# Mutating a minibinder against an OB-fold protein

The target is an OB-fold domain-containing protein from Alphaproteobacteria.

Target sequence: MTWHPASCGGIVHTTTTVRRKPERGGDYNVCMVELAEGVRMMSRVDEISPAEVTIGLPVTAFVGEIDGVPAVLCKPVEG

Starting binder sequence: SAALLRRFREGYASPEGQELAQEFFAFLARHLSPDAERGLSRRAFRRRAARLWRRMERHIRRALREAGLSPREVEVVVQVFRQQRRLLIQ

Nothing here is measured: the structures and the effects on binding are all computed predictions.

## Step 1: L to Q at position 4, L to K at position 88

Binder L4, in helix 1, grazes target V63 and P70. Binder L88, in helix 4, rests against target V30, M42 and S43, and its backbone hydrogen-bonds to Y28. Would these mutations strengthen predicted binding?

Result: No, it would weaken sharply, and no reliable bound arrangement emerges. Burying a charge at 88 may be costly, though either mutation could be responsible. The starting design remains the current lead.

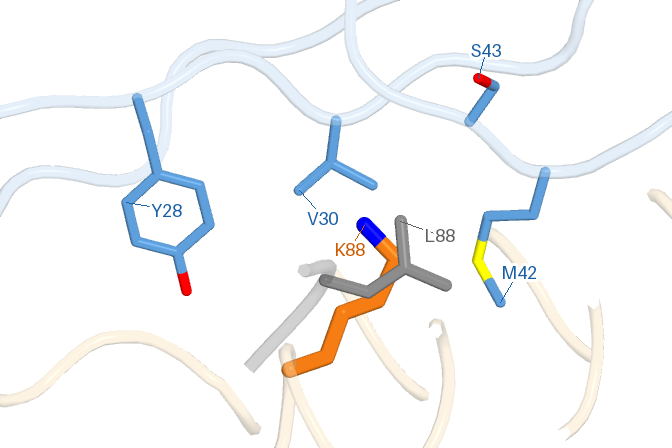
L to K at position 88 beside Y28, V30, M42 and S43, with the old side chain gray, the new one orange and target residues blue. Dashes in these pictures mark polar contacts in a single prediction; the discussion ignores those that don't recur across predictions.

## Step 2: S to V at position 33, L to Y at position 88

Binder S33, in a loop, hydrogen-bonds through its backbone to target R19, while L88 sits against target V30, M42 and S43. Is this pair tolerated without loss of predicted affinity?

Result: No, affinity is lost, and both are dropped. V33 finds no lasting contact, and neighboring L32 loses its backbone bond to target R19. Y88 keeps V30 and M42 but trades the Y28 bond for one to S43's backbone. Either disturbance could explain the loss.

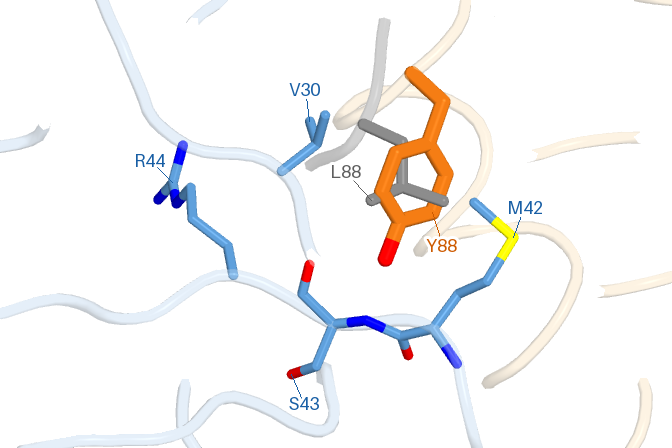
L to Y at position 88, with target V30, M42, S43 and R44.

## Step 3: A to Q at position 29

Binder A29, in helix 2, touches target T16. Is the target predicted to be bound less tightly after this mutation?

Result: No, about equally tightly, so the lead is unchanged. Q29 still touches T16, suggesting room for a longer side chain, although binder F25 loses T16 and L32 loses its R19 bond.

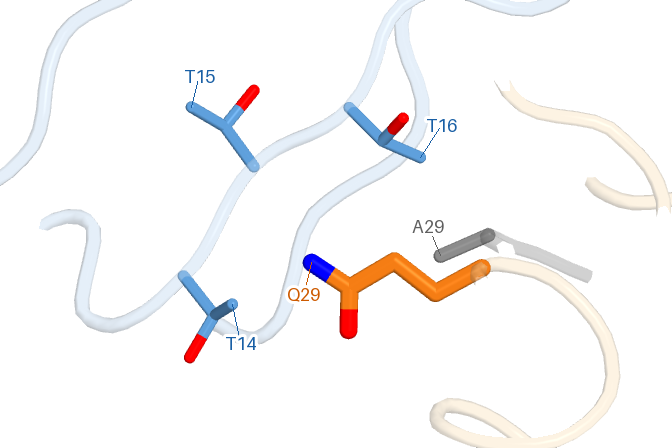
A to Q at position 29, with target T14, T15 and T16.

## Step 4: Q to E at position 18, S to Y at position 33

Binder Q18, in helix 2, lies against target R40 and hydrogen-bonds to its backbone. Binder S33 bonds to target R19. Does the pair help, hurt or leave predicted binding alone?

Result: It hurts badly and is discarded. E18 forms a salt bridge with R40 but gives up the backbone bond, probably because glutamate lacks glutamine's hydrogen-bond donor. Y33 touches T16, and the loop's R19 bonds disappear. The two effects cannot be separated.

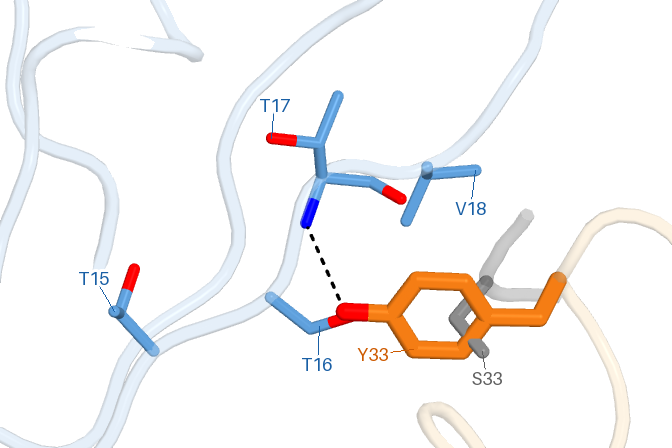
S to Y at position 33, with target T15 through V18.

## Step 5: L to E at position 5

Binder L5, in helix 1, nestles against target S7, C8 and V72. If the binder carried glutamate here, would predicted binding get stronger?

Result: No, it would weaken instead, so L5 stays. E5 only brushes target A6. A charged side chain is probably a poor match for this largely nonpolar patch.

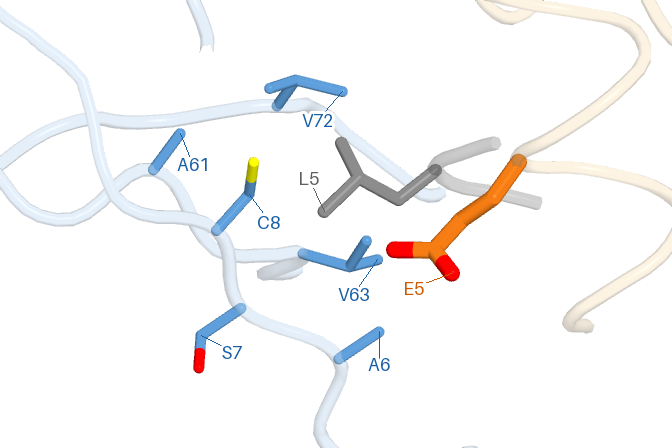
L to E at position 5, with target A6, S7, C8 and V72.

## Step 6: R to V at position 9

Binder R9, in helix 1, touches target L35 and forms a salt bridge with E37. Is valine tolerated without loss of predicted affinity?

Result: Yes, and affinity even improves, making this design the current lead. V9 gives up the salt bridge but contacts both L35 and V39. A compact hydrophobic group seems worth more here than an ion pair, which water can weaken.

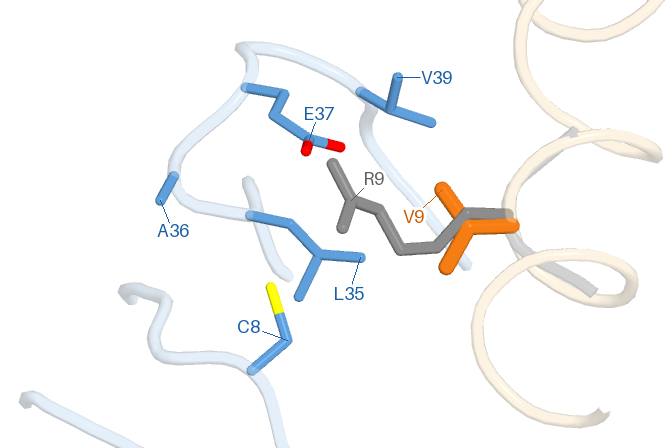
R to V at position 9, with target L35, E37 and V39.

## Step 7: Q to N at position 90

Q90, the binder's last residue, hydrogen-bonds to target R20 and R44, rests on Y28, and bonds through its backbone to R24 and Y28. Will modelled binding be looser with asparagine?

Result: No, about equally tight, and the lead stands. The shorter amide keeps every partner except R44, which now bonds to binder L87's backbone, perhaps compensating.

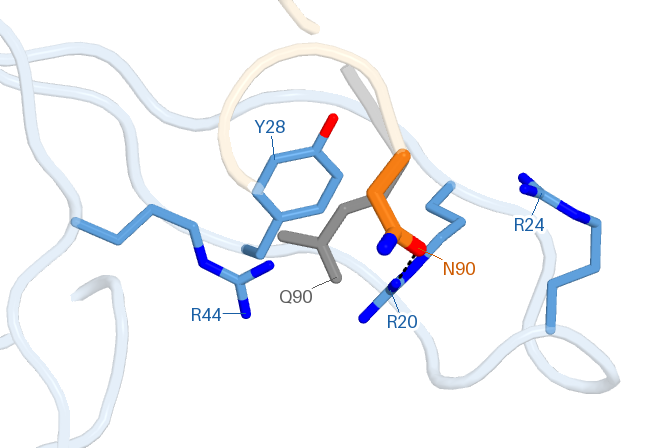
Q to N at position 90, with target R20, R24, Y28 and R44.

## Step 8: Q to Y at position 18

Binder Q18 lies along target R40, bonding to its backbone. Is tyrosine predicted to help, hurt or be neutral?

Result: It hurts severely, so Q18 stays. Y18 reaches target M32 and hydrogen-bonds to R40, but no longer to its backbone. Binder Y12 also loses target M42, and Q83 its bond to V69, suggesting that the bulky ring unsettles the wider fit.

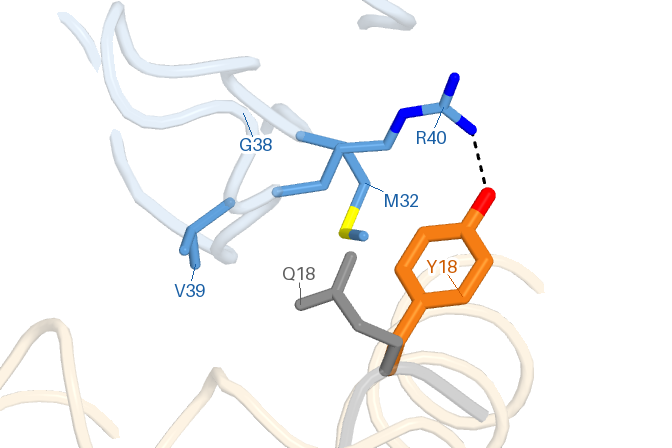
Q to Y at position 18, with target M32, V39 and R40.

## Step 9: Q to E at position 90

Binder Q90 sits among target R20, R24, Y28 and R44. Would a negative charge here strengthen predicted binding?

Result: No, it would weaken, and the mutation is dropped. Despite the nearby arginines, E90 holds no stable contact. Since glutamine and asparagine both settle here, the site seems to prefer a neutral amide.

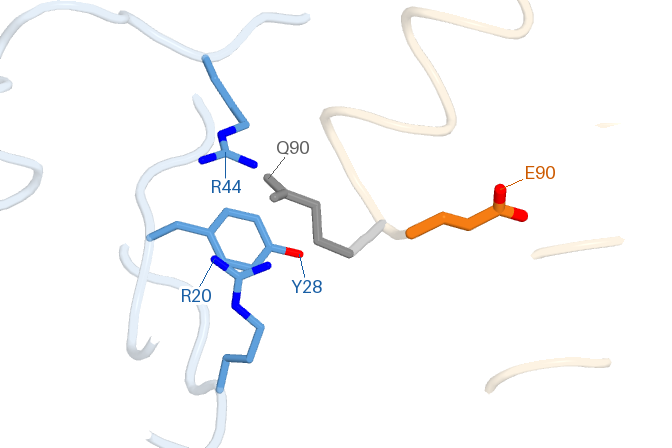
Q to E at position 90, with target R20, Y28 and R44.

## Step 10: F to M at position 25, L to F at position 32

In helix 2, binder F25 covers target T14 to T16, V30 to M32, and M42. Binder L32 touches target V18 and pairs backbones with R19. Can both change without loss of predicted affinity?

Result: No, affinity is lost, and neither is kept. F32 retains its contacts and adds packing against R19, while M25 loses all three threonines. The missing ring at 25 is a plausible cause, though this pair cannot establish it.

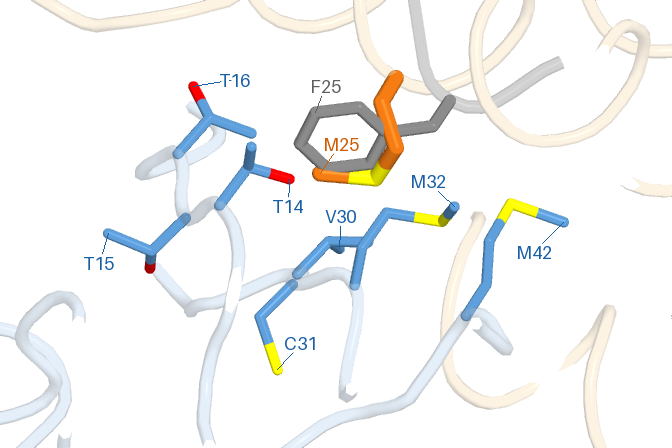
F to M at position 25, with target T14 to T16, V30 to M32, and M42.

## Step 11: P to V at position 34, Q to N at position 90

Binder P34, in the loop after helix 2, touches target T17 and R19. Binder Q90 bonds to target R20, R24, Y28 and R44. Is the target expected to be held less tightly after both mutations?

Result: No, more tightly, and both enter the current lead. V34 keeps proline's contacts and adds a backbone-to-backbone hydrogen bond with T17. N90 behaves as in step 7, where it is neutral alone, so the gain probably comes from V34. Unlike proline, valine has a backbone NH to offer the target's strand.

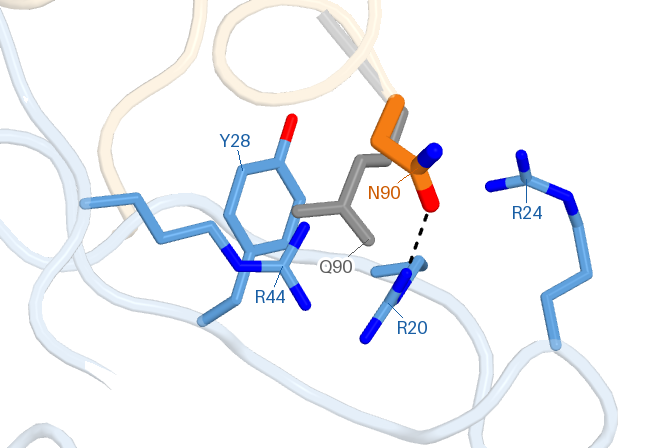
Q to N at position 90, with target R20, R24, Y28 and R44.

## Step 12: Y to L at position 12, A to Q at position 29

Binder Y12, in helix 1, lies against target M41 and M42, and A29 touches target T16. How does this pair rate in the prediction: helpful, harmful or neutral?

Result: Neutral, and the lead stands. L12 keeps only M41, while Q29 keeps T16. Binder F25 picks up M42, which may offset the smaller side chain at 12.

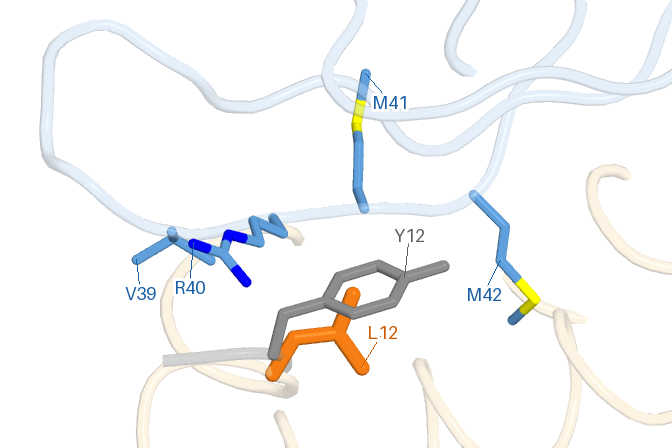
Y to L at position 12, with target V39 through M42.

## Step 13: Q to N at position 84

Binder Q84, in helix 4, hydrogen-bonds to target M42's backbone. Would asparagine make predicted binding stronger?

Result: No, it would stay about the same, so Q84 remains. N84 touches target V72 and bonds to its backbone instead, apparently a fair exchange.

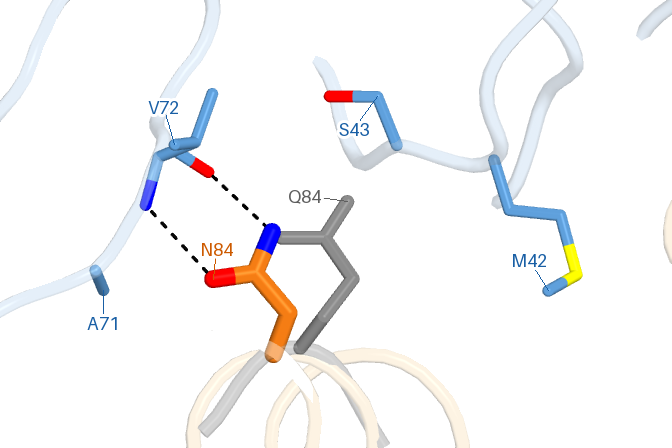
Q to N at position 84, with target M42, S43, A71 and V72.

## Step 14: H to N at position 31

Binder H31, in helix 2, has no persistent contact with the target. Is asparagine tolerated without loss of modelled affinity?

Result: Yes, with affinity essentially unchanged, and the lead keeps H31. N31 also stays clear of the target, which likely explains the indifference.

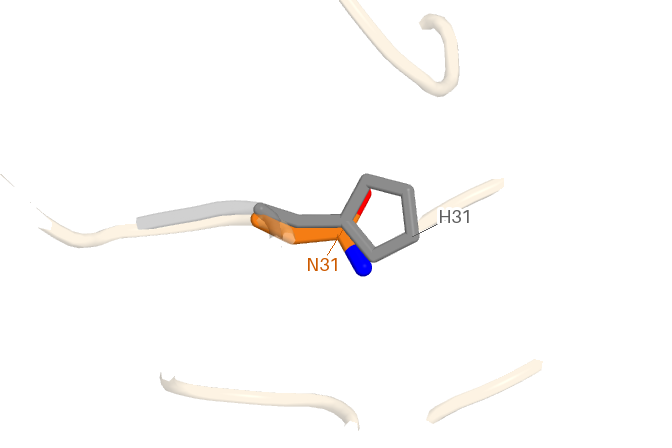
H to N at position 31, with no target residue near enough to show.

## Step 15: R to A at position 6

Binder R6, in helix 1, has no regular partner on the target. Will predicted binding be less tight with alanine?

Result: No, about equally tight, and the mutation is not carried forward. Alanine touches target H4, a contact that seems to add little.

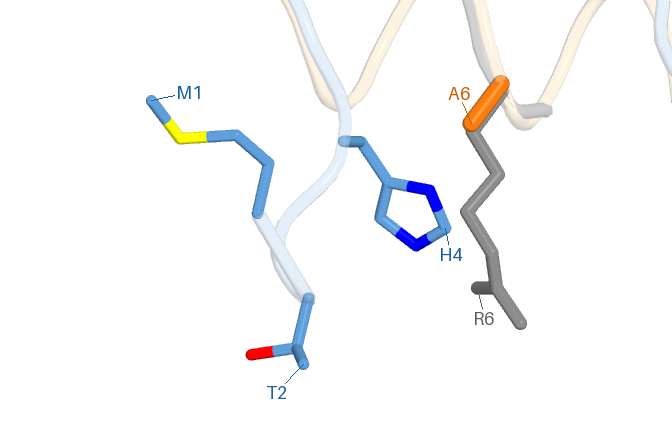
R to A at position 6, with target M1, T2 and H4.

## Step 16: S to T at position 33

In the current lead, binder S33 rests against target T16. Is threonine expected to help, hurt or be neutral?

Result: It hurts, so serine stays. T33 touches T16 too, and the contacts do not explain the loss. Valine and tyrosine also appear here in losing pairs, so the loop may prefer a small residue.

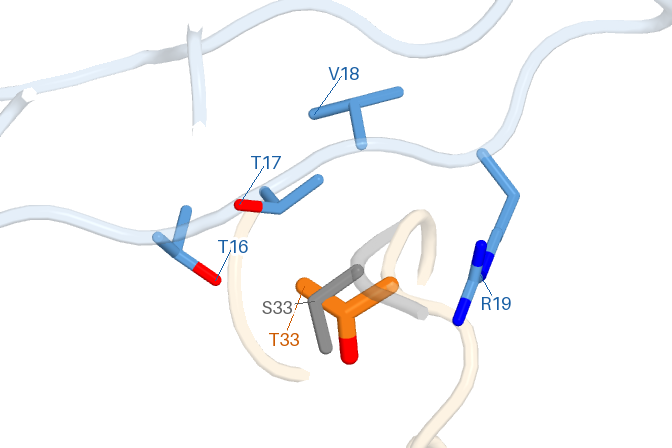
S to T at position 33, with target T16 through R19.

## Step 17: L to I at position 88, N to R at position 90

Binder L88 contacts target Y28, V30, M42 and S43, while N90 hydrogen-bonds to target R20, R24 and Y28. Would these mutations strengthen predicted binding?

Result: No, it would weaken greatly, and both are rejected. I88 loses S43, and R90 retains only a bond from its backbone to R20. Repulsion from the target's arginines is plausible, but isoleucine's different shape may contribute.

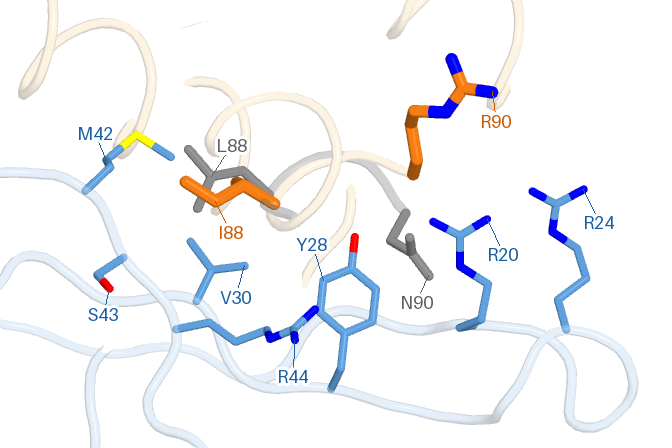
L to I at position 88 and N to R at position 90, with target R20, R24, Y28, V30, M42 and S43.

## Step 18: M to L at position 56, Q to A at position 83

Binder M56, in helix 3, touches target M42. Binder Q83, in helix 4, hydrogen-bonds to the backbones of target I66 and V69 and lies against V69 and A71. Is the pair tolerated without loss of predicted affinity?

Result: Yes, affinity is about unchanged, and the lead stands. L56 hardly reaches M42, and A83 keeps only A71. New contacts may compensate: binder A21 and F25 meet target M42, and binder V80 meets target P70.

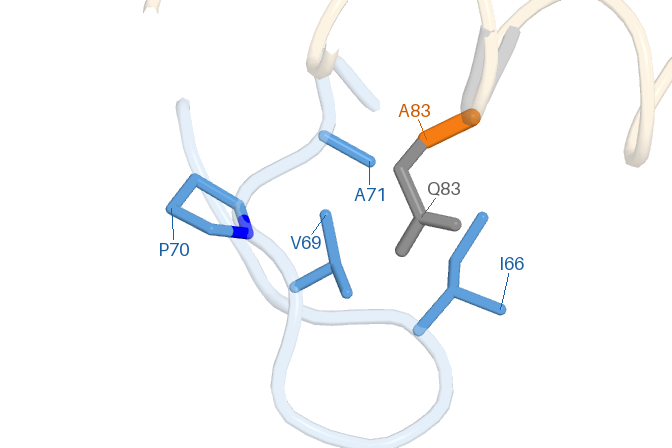
Q to A at position 83, with target I66, V69, P70 and A71.

## Step 19: F to S at position 25

Binder F25 spans target T14 to T16 and V30 to M32. Is the target predicted to be bound less tightly with serine here?

Result: Yes, far less tightly, so F25 stays. S25 reaches only M32, and binder L87 loses its hold on target R44. As methionine also covers less of this patch, a broad hydrophobic ring seems to be what fits.

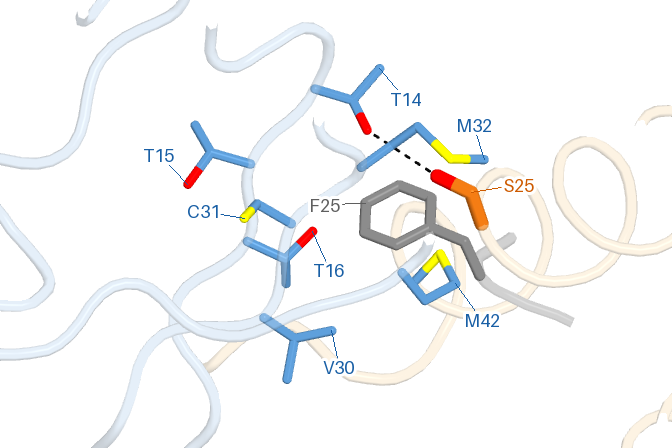
F to S at position 25, with target T14 to T16 and V30 to M32.

## The resulting design

The best design overall comes from step 11 and carries R to V at position 9, P to V at position 34 and Q to N at position 90. It is predicted to bind better than the start, with a confidently modelled interface.

Final binder sequence: SAALLRRFVEGYASPEGQELAQEFFAFLARHLSVDAERGLSRRAFRRRAARLWRRMERHIRRALREAGLSPREVEVVVQVFRQQRRLLIN

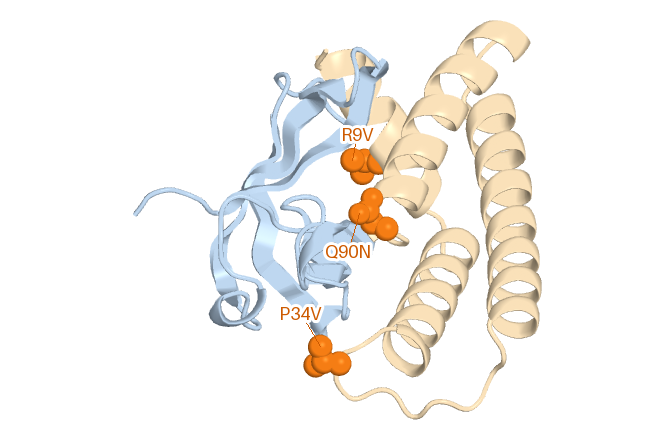
The whole final complex, target pale blue and binder pale orange, with the side chains that differ from the start as orange spheres.

## What this target wants from a binder

The predictions favor hydrophobic side chains on the target's strands: phenylalanine at binder position 25 over T14 to T16 and V30 to M32, leucine at 5 against S7 and V72, and valine at 9 against L35 and V39. Leucine at 88, against V30 and M42, looks worth keeping, although it is only ever replaced alongside another mutation.

They also favor particular hydrogen bonds: glutamine at 18 reaching target R40's backbone, a neutral amide at 90 near target R20 and Y28, and a loop with small serine at 33 and valine at 34 pairing with target T17. Binder positions 6, 12, 29, 31, 56, 83 and 84 accept the substitutions tried, some within pairs, with little predicted effect.

The predictions argue against shrinking F25, adding bulk at 18 or 33, and placing charge at 5 or 90. An opposite charge nearby on the target is not reason enough to choose a charged residue.